Mutations in a nanobody against a DUF4440 domain-containing protein

The target was a DUF4440 domain-containing protein: MVNPTGEQIALPTDPAELPAAFEQAFNSGSIEGIRQLFDPQAVRVLSPGHAQSGEQMWKAAAETLPERLPVKLSVRHIYTAGDTALMICDYVHEGTGPDGKHLRLEGTAADILRRGSDGVWRCLISNPPGTSRA

The starting nanobody, numbered sequentially along its chain, was: ELQLVESGGGLVQAGGSLTVSCAASGRLSSYGYTAWSRQAPGKERELVAGITRGGSTSYADTVKGRFTISRDNAKNTLYLQMNSLKPEDTAMYYCAAFPNELAFRDDDAGYWGQGTQVTVSG

This is the structural model for those sequences.
């Protein structure tokens, strides 16, 4: 449920809800909204063998978010085991880059989701490269 | 069209140090993400280090603690300082500039230099 202030992102109690929540937070440019969708111990894979975590990850994300390309997510599969899920999710980022060129970036992420003690599912490992080699 | 020209490669002994440089024909600060990648013979290209417009850096696990990326916006130059070099660091090193951090996943979304060879003997 979106609260009346307009800044709150509904926190998912079903892992299938996480992509829509992320789309809304990301496309609105809300680093606070995005961060609520990630586990406190989250790791983000930038490329194979190249990952970030912690406050360094969030600082980098905040610095790059204004240059975002809007995203559309399409869940291919979710495999849930207890409080852990593997989500296979197709993504497309598309828009005008800072130099005026049209960009379309697409791929398939392989993400790990975790249900917290509050019953909310969050991304624990964000892996947009999926199974790509180095 | 942004042009990127790497220099500073060469032959160095294992354990040694080397700095490679990338001169840009335009403002690197106009690009949201600039990076060094490398490709060894018979291997795929890998992202080694990147720096955001805001100055946040990131490194591949294989080079953390040994390599340092930096950018001098006044000189339009990107640097990679490589210390404690190993034979496994032998590769062609490429400079790249991308509109943003996400675009590096698509080689065609960025501008690339021609590369500079680093050879670590040992």
């Amino acid at each position: 449920m979106v609260n009346p202030t307009g800044e709150q992102i509904a926190l998912p109690t079903d892992p299938a809800e996480l992509p829509a929540a992320f789309e809304q937070a990301f496309n609105s440019g809300s680093i606070e909204g995005i961060r609520q969708l990630f586990d406190p111990q989250a790791v983000r894979v930038l490329s194979p063998g190249h990952a970030q975590s912690g406050e360094q990850m969030w600082k980098a994300a905040a610095e790059t978010l204004p240059e975002r390309l809007p995203v559309k997510l399409s869940v291919r599969h979710i495999y849930t085991a207890g409080d852990t899920a593997l989500m296979i999710c197709d993504y497309v980022h598309e828009g005008t880059g800072p130099d005026g060129k049209h960009l379309r970036l697409e791929g398939t992420a392989a993400d790990i989701l975790r249900r917290g003690s509050d019953g909310v599912w969050r991304c624990l490992i964000s892996n947009p490269p999926g199974t790509s080699r180095a | 069209e942004l042009q990127l020209v790497e220099s500073g490669g060469g032959l160095v002994q294992a354990g040694g140090s080397l700095t490679v440089s990338c001169a840009a024909s335009g403002r690197l600060s106009s690009y949201g993400y600039t990076a060094w990648s490398r490709q060894a013979p018979g291997k795929e290209r890998e992202l080694v280090a990147g720096i955001t417009r805001g100055g946040s850096t990131s490194y591949a696990d294989t080079v953390k603690g040994r390599f340092t990326i930096s950018r001098d916006n006044a000189k339009n130059t990107l640097y990679l300082q490589m210390n404690s070099l190993k034979p496994e660091d032998t590769a062609m090193y490429y400079c790249a500039a991308f509109p943003n951090e996400l675009a590096f996943r698509d080689d065609d979304a960025g501008y690339w230099g021609q590369g500079t060879q680093v050879t670590v003997s040992g």

The structures and binding effects here are all model predictions, and experiments might show something different.

Mutant 1. We begin in CDR2 with S58M. The binder's Ser58 hydrogen-bonded to target His50 and rested against it and Gln52. Following the mutation, the target was predicted to be bound worse than by the baseline, our starting design. Methionine reached target Leu46 and kept Gln52 but lost His50, suggesting that a greasy contact could not replace the hydrogen bond.

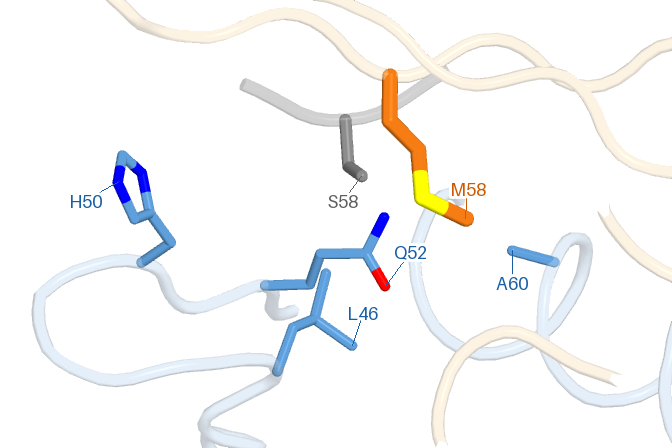
S58M, with the old side chain in gray, the new in orange, and target Leu46, His50, Gln52 and Ala60 in blue. In every panel, a dashed line is a polar contact in that particular model; some don't hold up in repeat predictions, and the text doesn't count them.

Mutant 2. G55R replaced a CDR2 glycine that only grazed target Glu63. Predicted affinity fell sharply relative to the baseline. Arginine made no better contact, and the neighboring binder Ser56 lost its backbone hydrogen bond to Glu63. Perhaps the loop needed glycine's backbone freedom to place that bond.

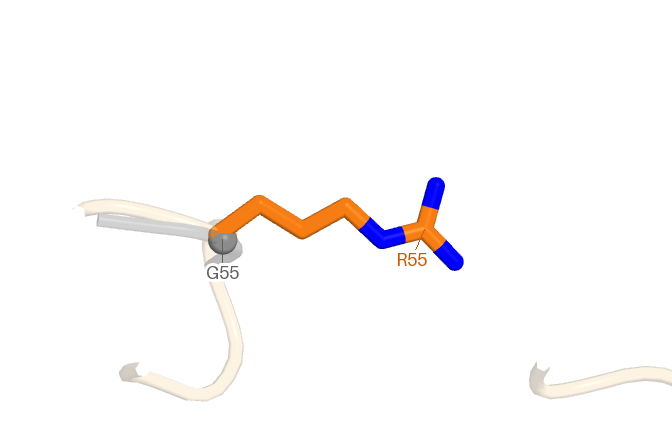
G55R, with no target residue near enough to be drawn.

Mutant 3. In CDR3, R105F replaced an arginine that lay against target Pro128. The mutation was predicted to be detrimental to binding. Phenylalanine lost that contact and merely brushed target Leu105, so arginine's reach or polar tip may have mattered.

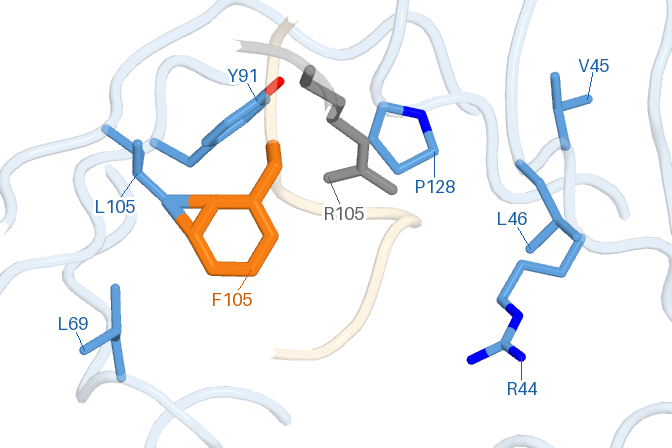
R105F among target Arg44, Leu46, Tyr91, Leu105 and Pro128.

Mutant 4. L102F and D108N came together in CDR3, where Leu102 touched target His93 and Asp108 had no lasting contact. In this model, the pair left the binder better at binding and became the baseline. Phe102 only skimmed target His93 and Leu105, while Asn108 made a backbone-to-backbone hydrogen bond with target Arg104. Among other shifts, the binder's Glu1 gained a salt bridge to target Lys101. The new polar links may have helped, but neither mutation can take the credit alone.

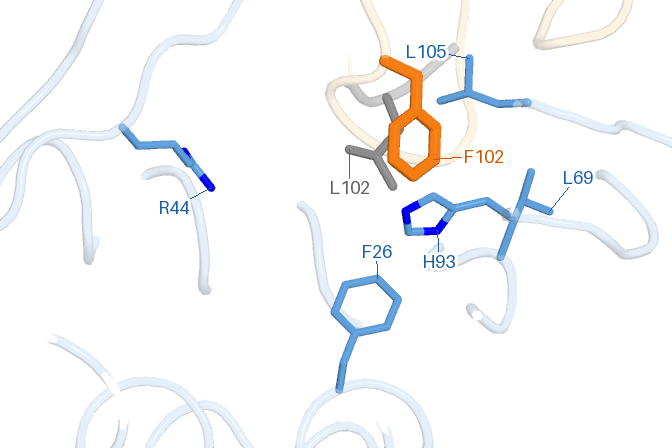
L102F with target Phe26, Arg44, Leu69, His93 and Leu105.

Mutant 5. A103G removed the methyl group of a CDR3 alanine with no stable partner. The target was expected to be bound about as well as by the baseline, and alanine stayed. Glycine scarcely met target Leu105, and binder Phe102 picked up target Pro128. The methyl apparently contributed little.

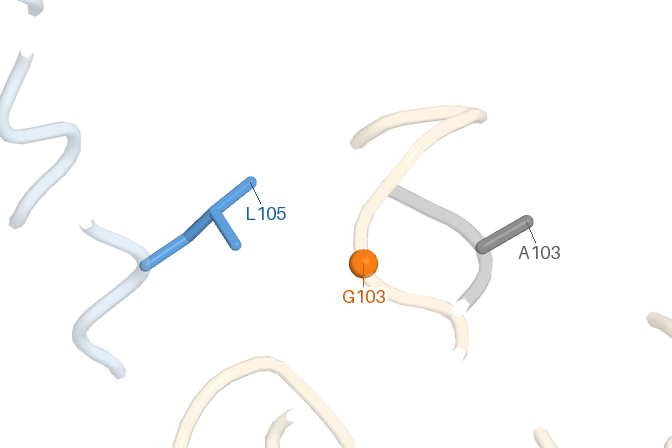
A103G beside target Leu105.

Mutant 6. N108D restored the original aspartate, alongside A109Q. Binder Asn108 had held the backbone bond to target Arg104, and Ala109 had leaned on target Leu105. Computed affinity decreased from the baseline. Glutamine kept the Leu105 contact, but the Arg104 bond disappeared, as did one from binder Leu2 to target Asp99. That fits a useful role for Asn108, although the glutamine could also have been responsible.

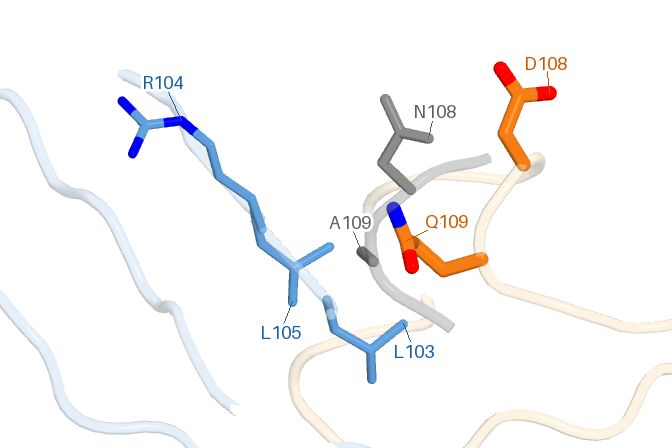
N108D and A109Q with target Leu103, Arg104 and Leu105.

Mutant 7. Y59F in CDR2 was paired with N100Y in CDR3. Tyr59 had hydrogen-bonded through its backbone to target His50, while Asn100 had lightly touched target Phe26, Thr64, Glu67 and Arg68. The pair was predicted to be highly detrimental. Tyr100 met target Thr64, His93 and Leu105 and bonded to the backbone of Leu69, but the binder shifted. Phe59 made no lasting contact, and binder Thr52 lost its hydrogen bond to target Glu63. The bulky Tyr100 may have displaced CDR2, though Y59F was never tested separately.

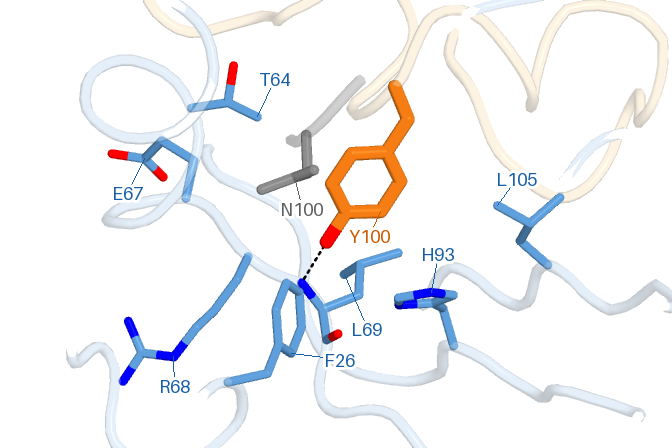
N100Y with target Phe26, Thr64, Leu69, His93 and Leu105.

Mutant 8. Over in CDR1, Y31K replaced a tyrosine that sat against target Pro98. In this model, the binder appeared no better or worse at binding, and the baseline stood. Lysine formed a salt bridge with target Asp99, while binder Leu2 lost its backbone bond to that residue. Gains and losses plausibly cancelled.

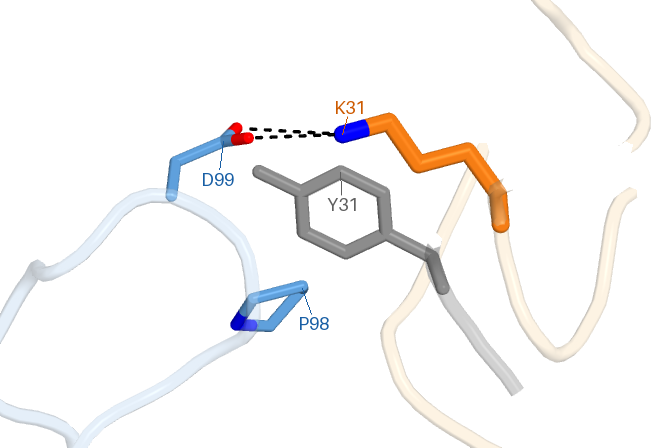
Y31K with target Pro98 and Asp99.

Mutant 9. S58D brings us back to the CDR2 serine that touched and hydrogen-bonded to target His50. Following this mutation, the target was predicted to be bound better, and Asp58 joined the baseline. It kept both His50 interactions and added target Leu46, while binder Glu101 gained contact with target Thr64. Methionine had also reached Leu46, so the likelier advantage was a short, charged hydrogen-bond acceptor facing the histidine.

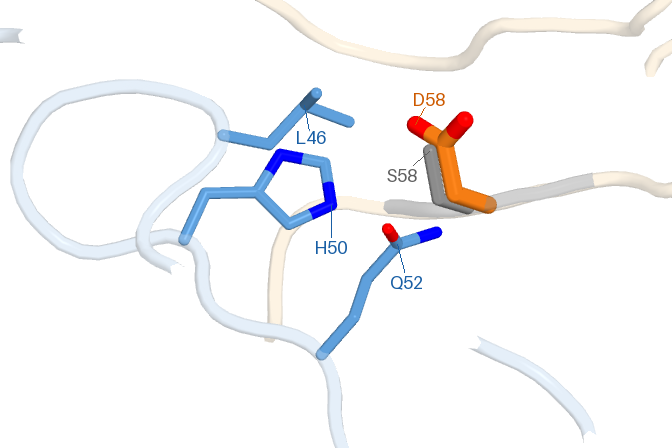
S58D with target Leu46, His50 and Gln52.

Mutant 10. Y33L changed a CDR1 tyrosine in marginal contact with target Leu46. Modelled affinity was roughly maintained, and the mutation was not kept. Leucine found no steady partner. Elsewhere, binder Asp58 gained a hydrogen bond to target Gln52, while binder Glu101 lost its packing against target Arg44 and Leu46. The ring seemed dispensable.

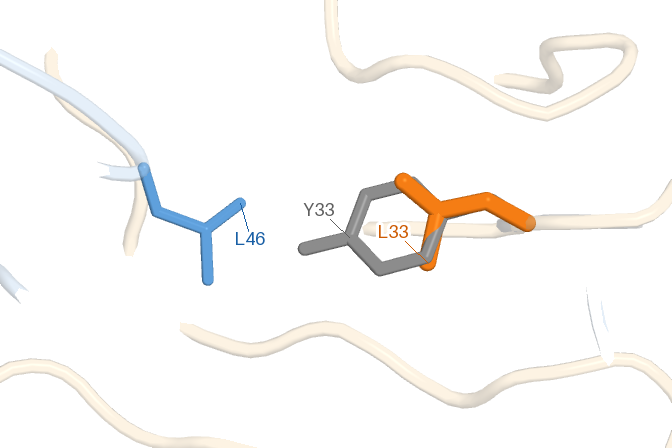
Y33L beside target Leu46.

Mutant 11. N100S shortened the CDR3 asparagine that hovered near target Thr64, Glu67, Arg68 and Leu69. It was predicted to be beneficial and was carried forward. Serine settled against Thr64, and binder Phe102 gained target Ala61 and Leu65, although binder Tyr59 and Glu101 each lost a hydrogen bond. A smaller residue probably let the loop seat its phenylalanine against the target helix.

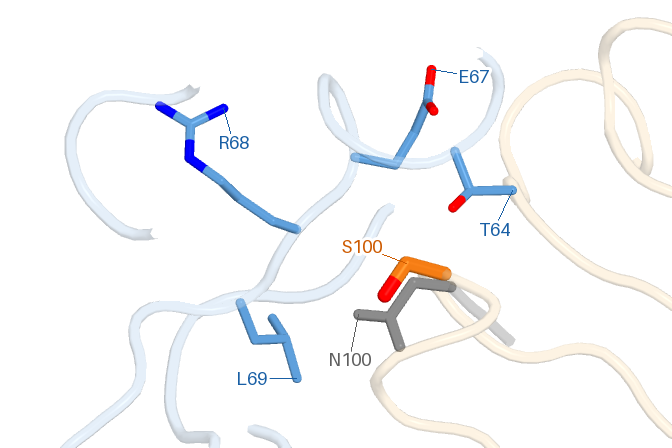
N100S with target Thr64, Glu67, Arg68 and Leu69.

Mutant 12. F102Y added a hydroxyl to that phenylalanine, which lay against target Phe26, Ala61 and Leu65. In this model, the binder appeared far worse at binding than the baseline. Tyrosine kept Phe26 but exchanged the other partners for target Thr64 and Arg68. The hydrophobic patch presumably could not accommodate the polar group.

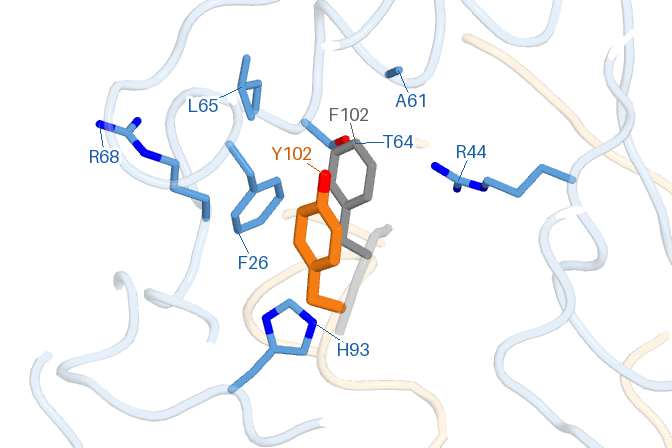
F102Y among target Phe26, Ala61, Thr64, Leu65 and Arg68.

Mutant 13. A103W enlarged the CDR3 alanine, by now in faint contact with target Leu105. The target was expected to be bound worse than by the baseline. Tryptophan spread across target Leu69, His93, Leu103, Arg104 and Leu105, but binder Phe102 lost target Leu65. Since glycine had been tolerated, the likely trouble was bulk that unseated the neighboring ring.

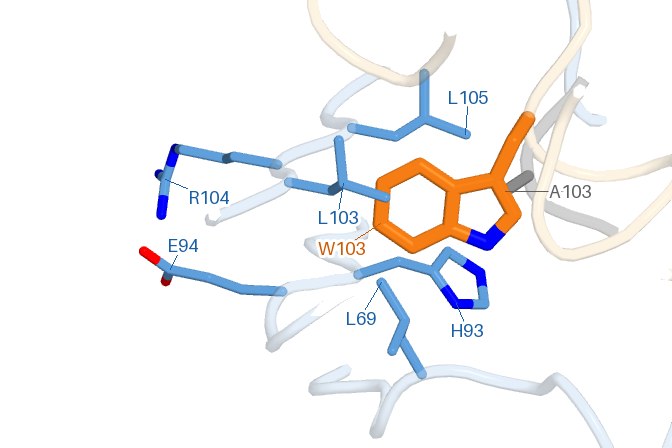
A103W with target Leu69, His93, Leu103, Arg104 and Leu105.

Mutant 14. S56I replaced a CDR2 serine that hydrogen-bonded to target Lys59 and Glu63 and touched Ala60. Predicted affinity decreased against the baseline. Isoleucine touched the same residues without the hydrogen bonds, and a new backbone bond from binder Gly54 to Glu63 apparently did not compensate.

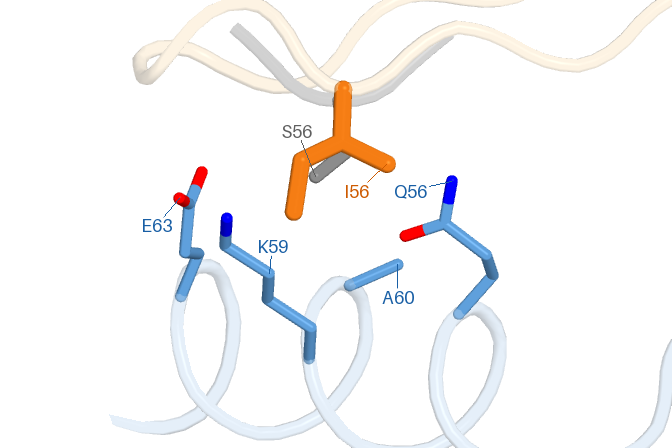
S56I with target Gln56, Lys59, Ala60 and Glu63.

Mutant 15. R105Y replaced the CDR3 arginine, which now hydrogen-bonded to target Tyr91. The mutation was predicted to be detrimental relative to the baseline. Tyrosine lay against target Tyr91, Leu105, Pro128 and Pro129, but the hydrogen bond was gone. Both aromatic replacements had fared worse, suggesting a preference for a flexible, charged side chain.

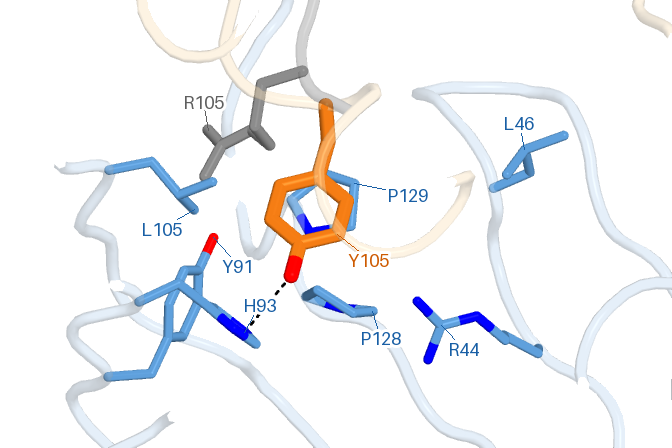
R105Y among target Tyr91, Leu105, Pro128 and Pro129.

The best design overall was mutant 11, carrying S58D, N100S, L102F and D108N. It was predicted to bind far better than the starting nanobody, with a confidently modelled interface.

Its sequence was: ELQLVESGGGLVQAGGSLTVSCAASGRLSSYGYTAWSRQAPGKERELVAGITRGGSTDYADTVKGRFTISRDNAKNTLYLQMNSLKPEDTAMYYCAAFPSEFAFRDDNAGYWGQGTQVTVSG

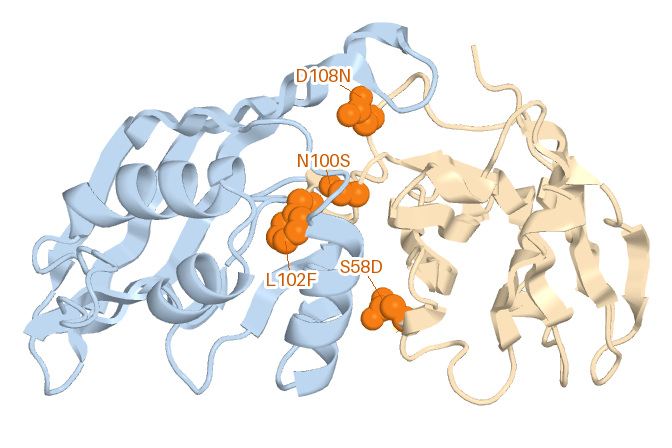
The final complex, with the target in pale blue, the binder in pale orange and the side chains changed from the start as orange spheres.

So what did this target want from a binder? In CDR2, the predictions favored short polar side chains: Thr52 and Ser56 bonding to the target helix at Glu63, and Asp58 bonding to target His50. Binder Arg53 added a salt bridge to target Glu67, although neither it nor Thr52 was varied. In CDR3, they favored a small Ser100 and a nonpolar Phe102 against target Phe26, Ala61 and Leu65, with a small residue at binder position 103 and arginine at 105. Asn108 was supported only by paired mutations.

The predictions argued against hydrophobic replacements at binder positions 56 and 58, arginine in place of Gly55, a hydroxyl on Phe102, and large rings at 103, 105 and possibly 100. Preserving the hydrogen bonds and the fit of Phe102 appeared to matter more than adding contacts.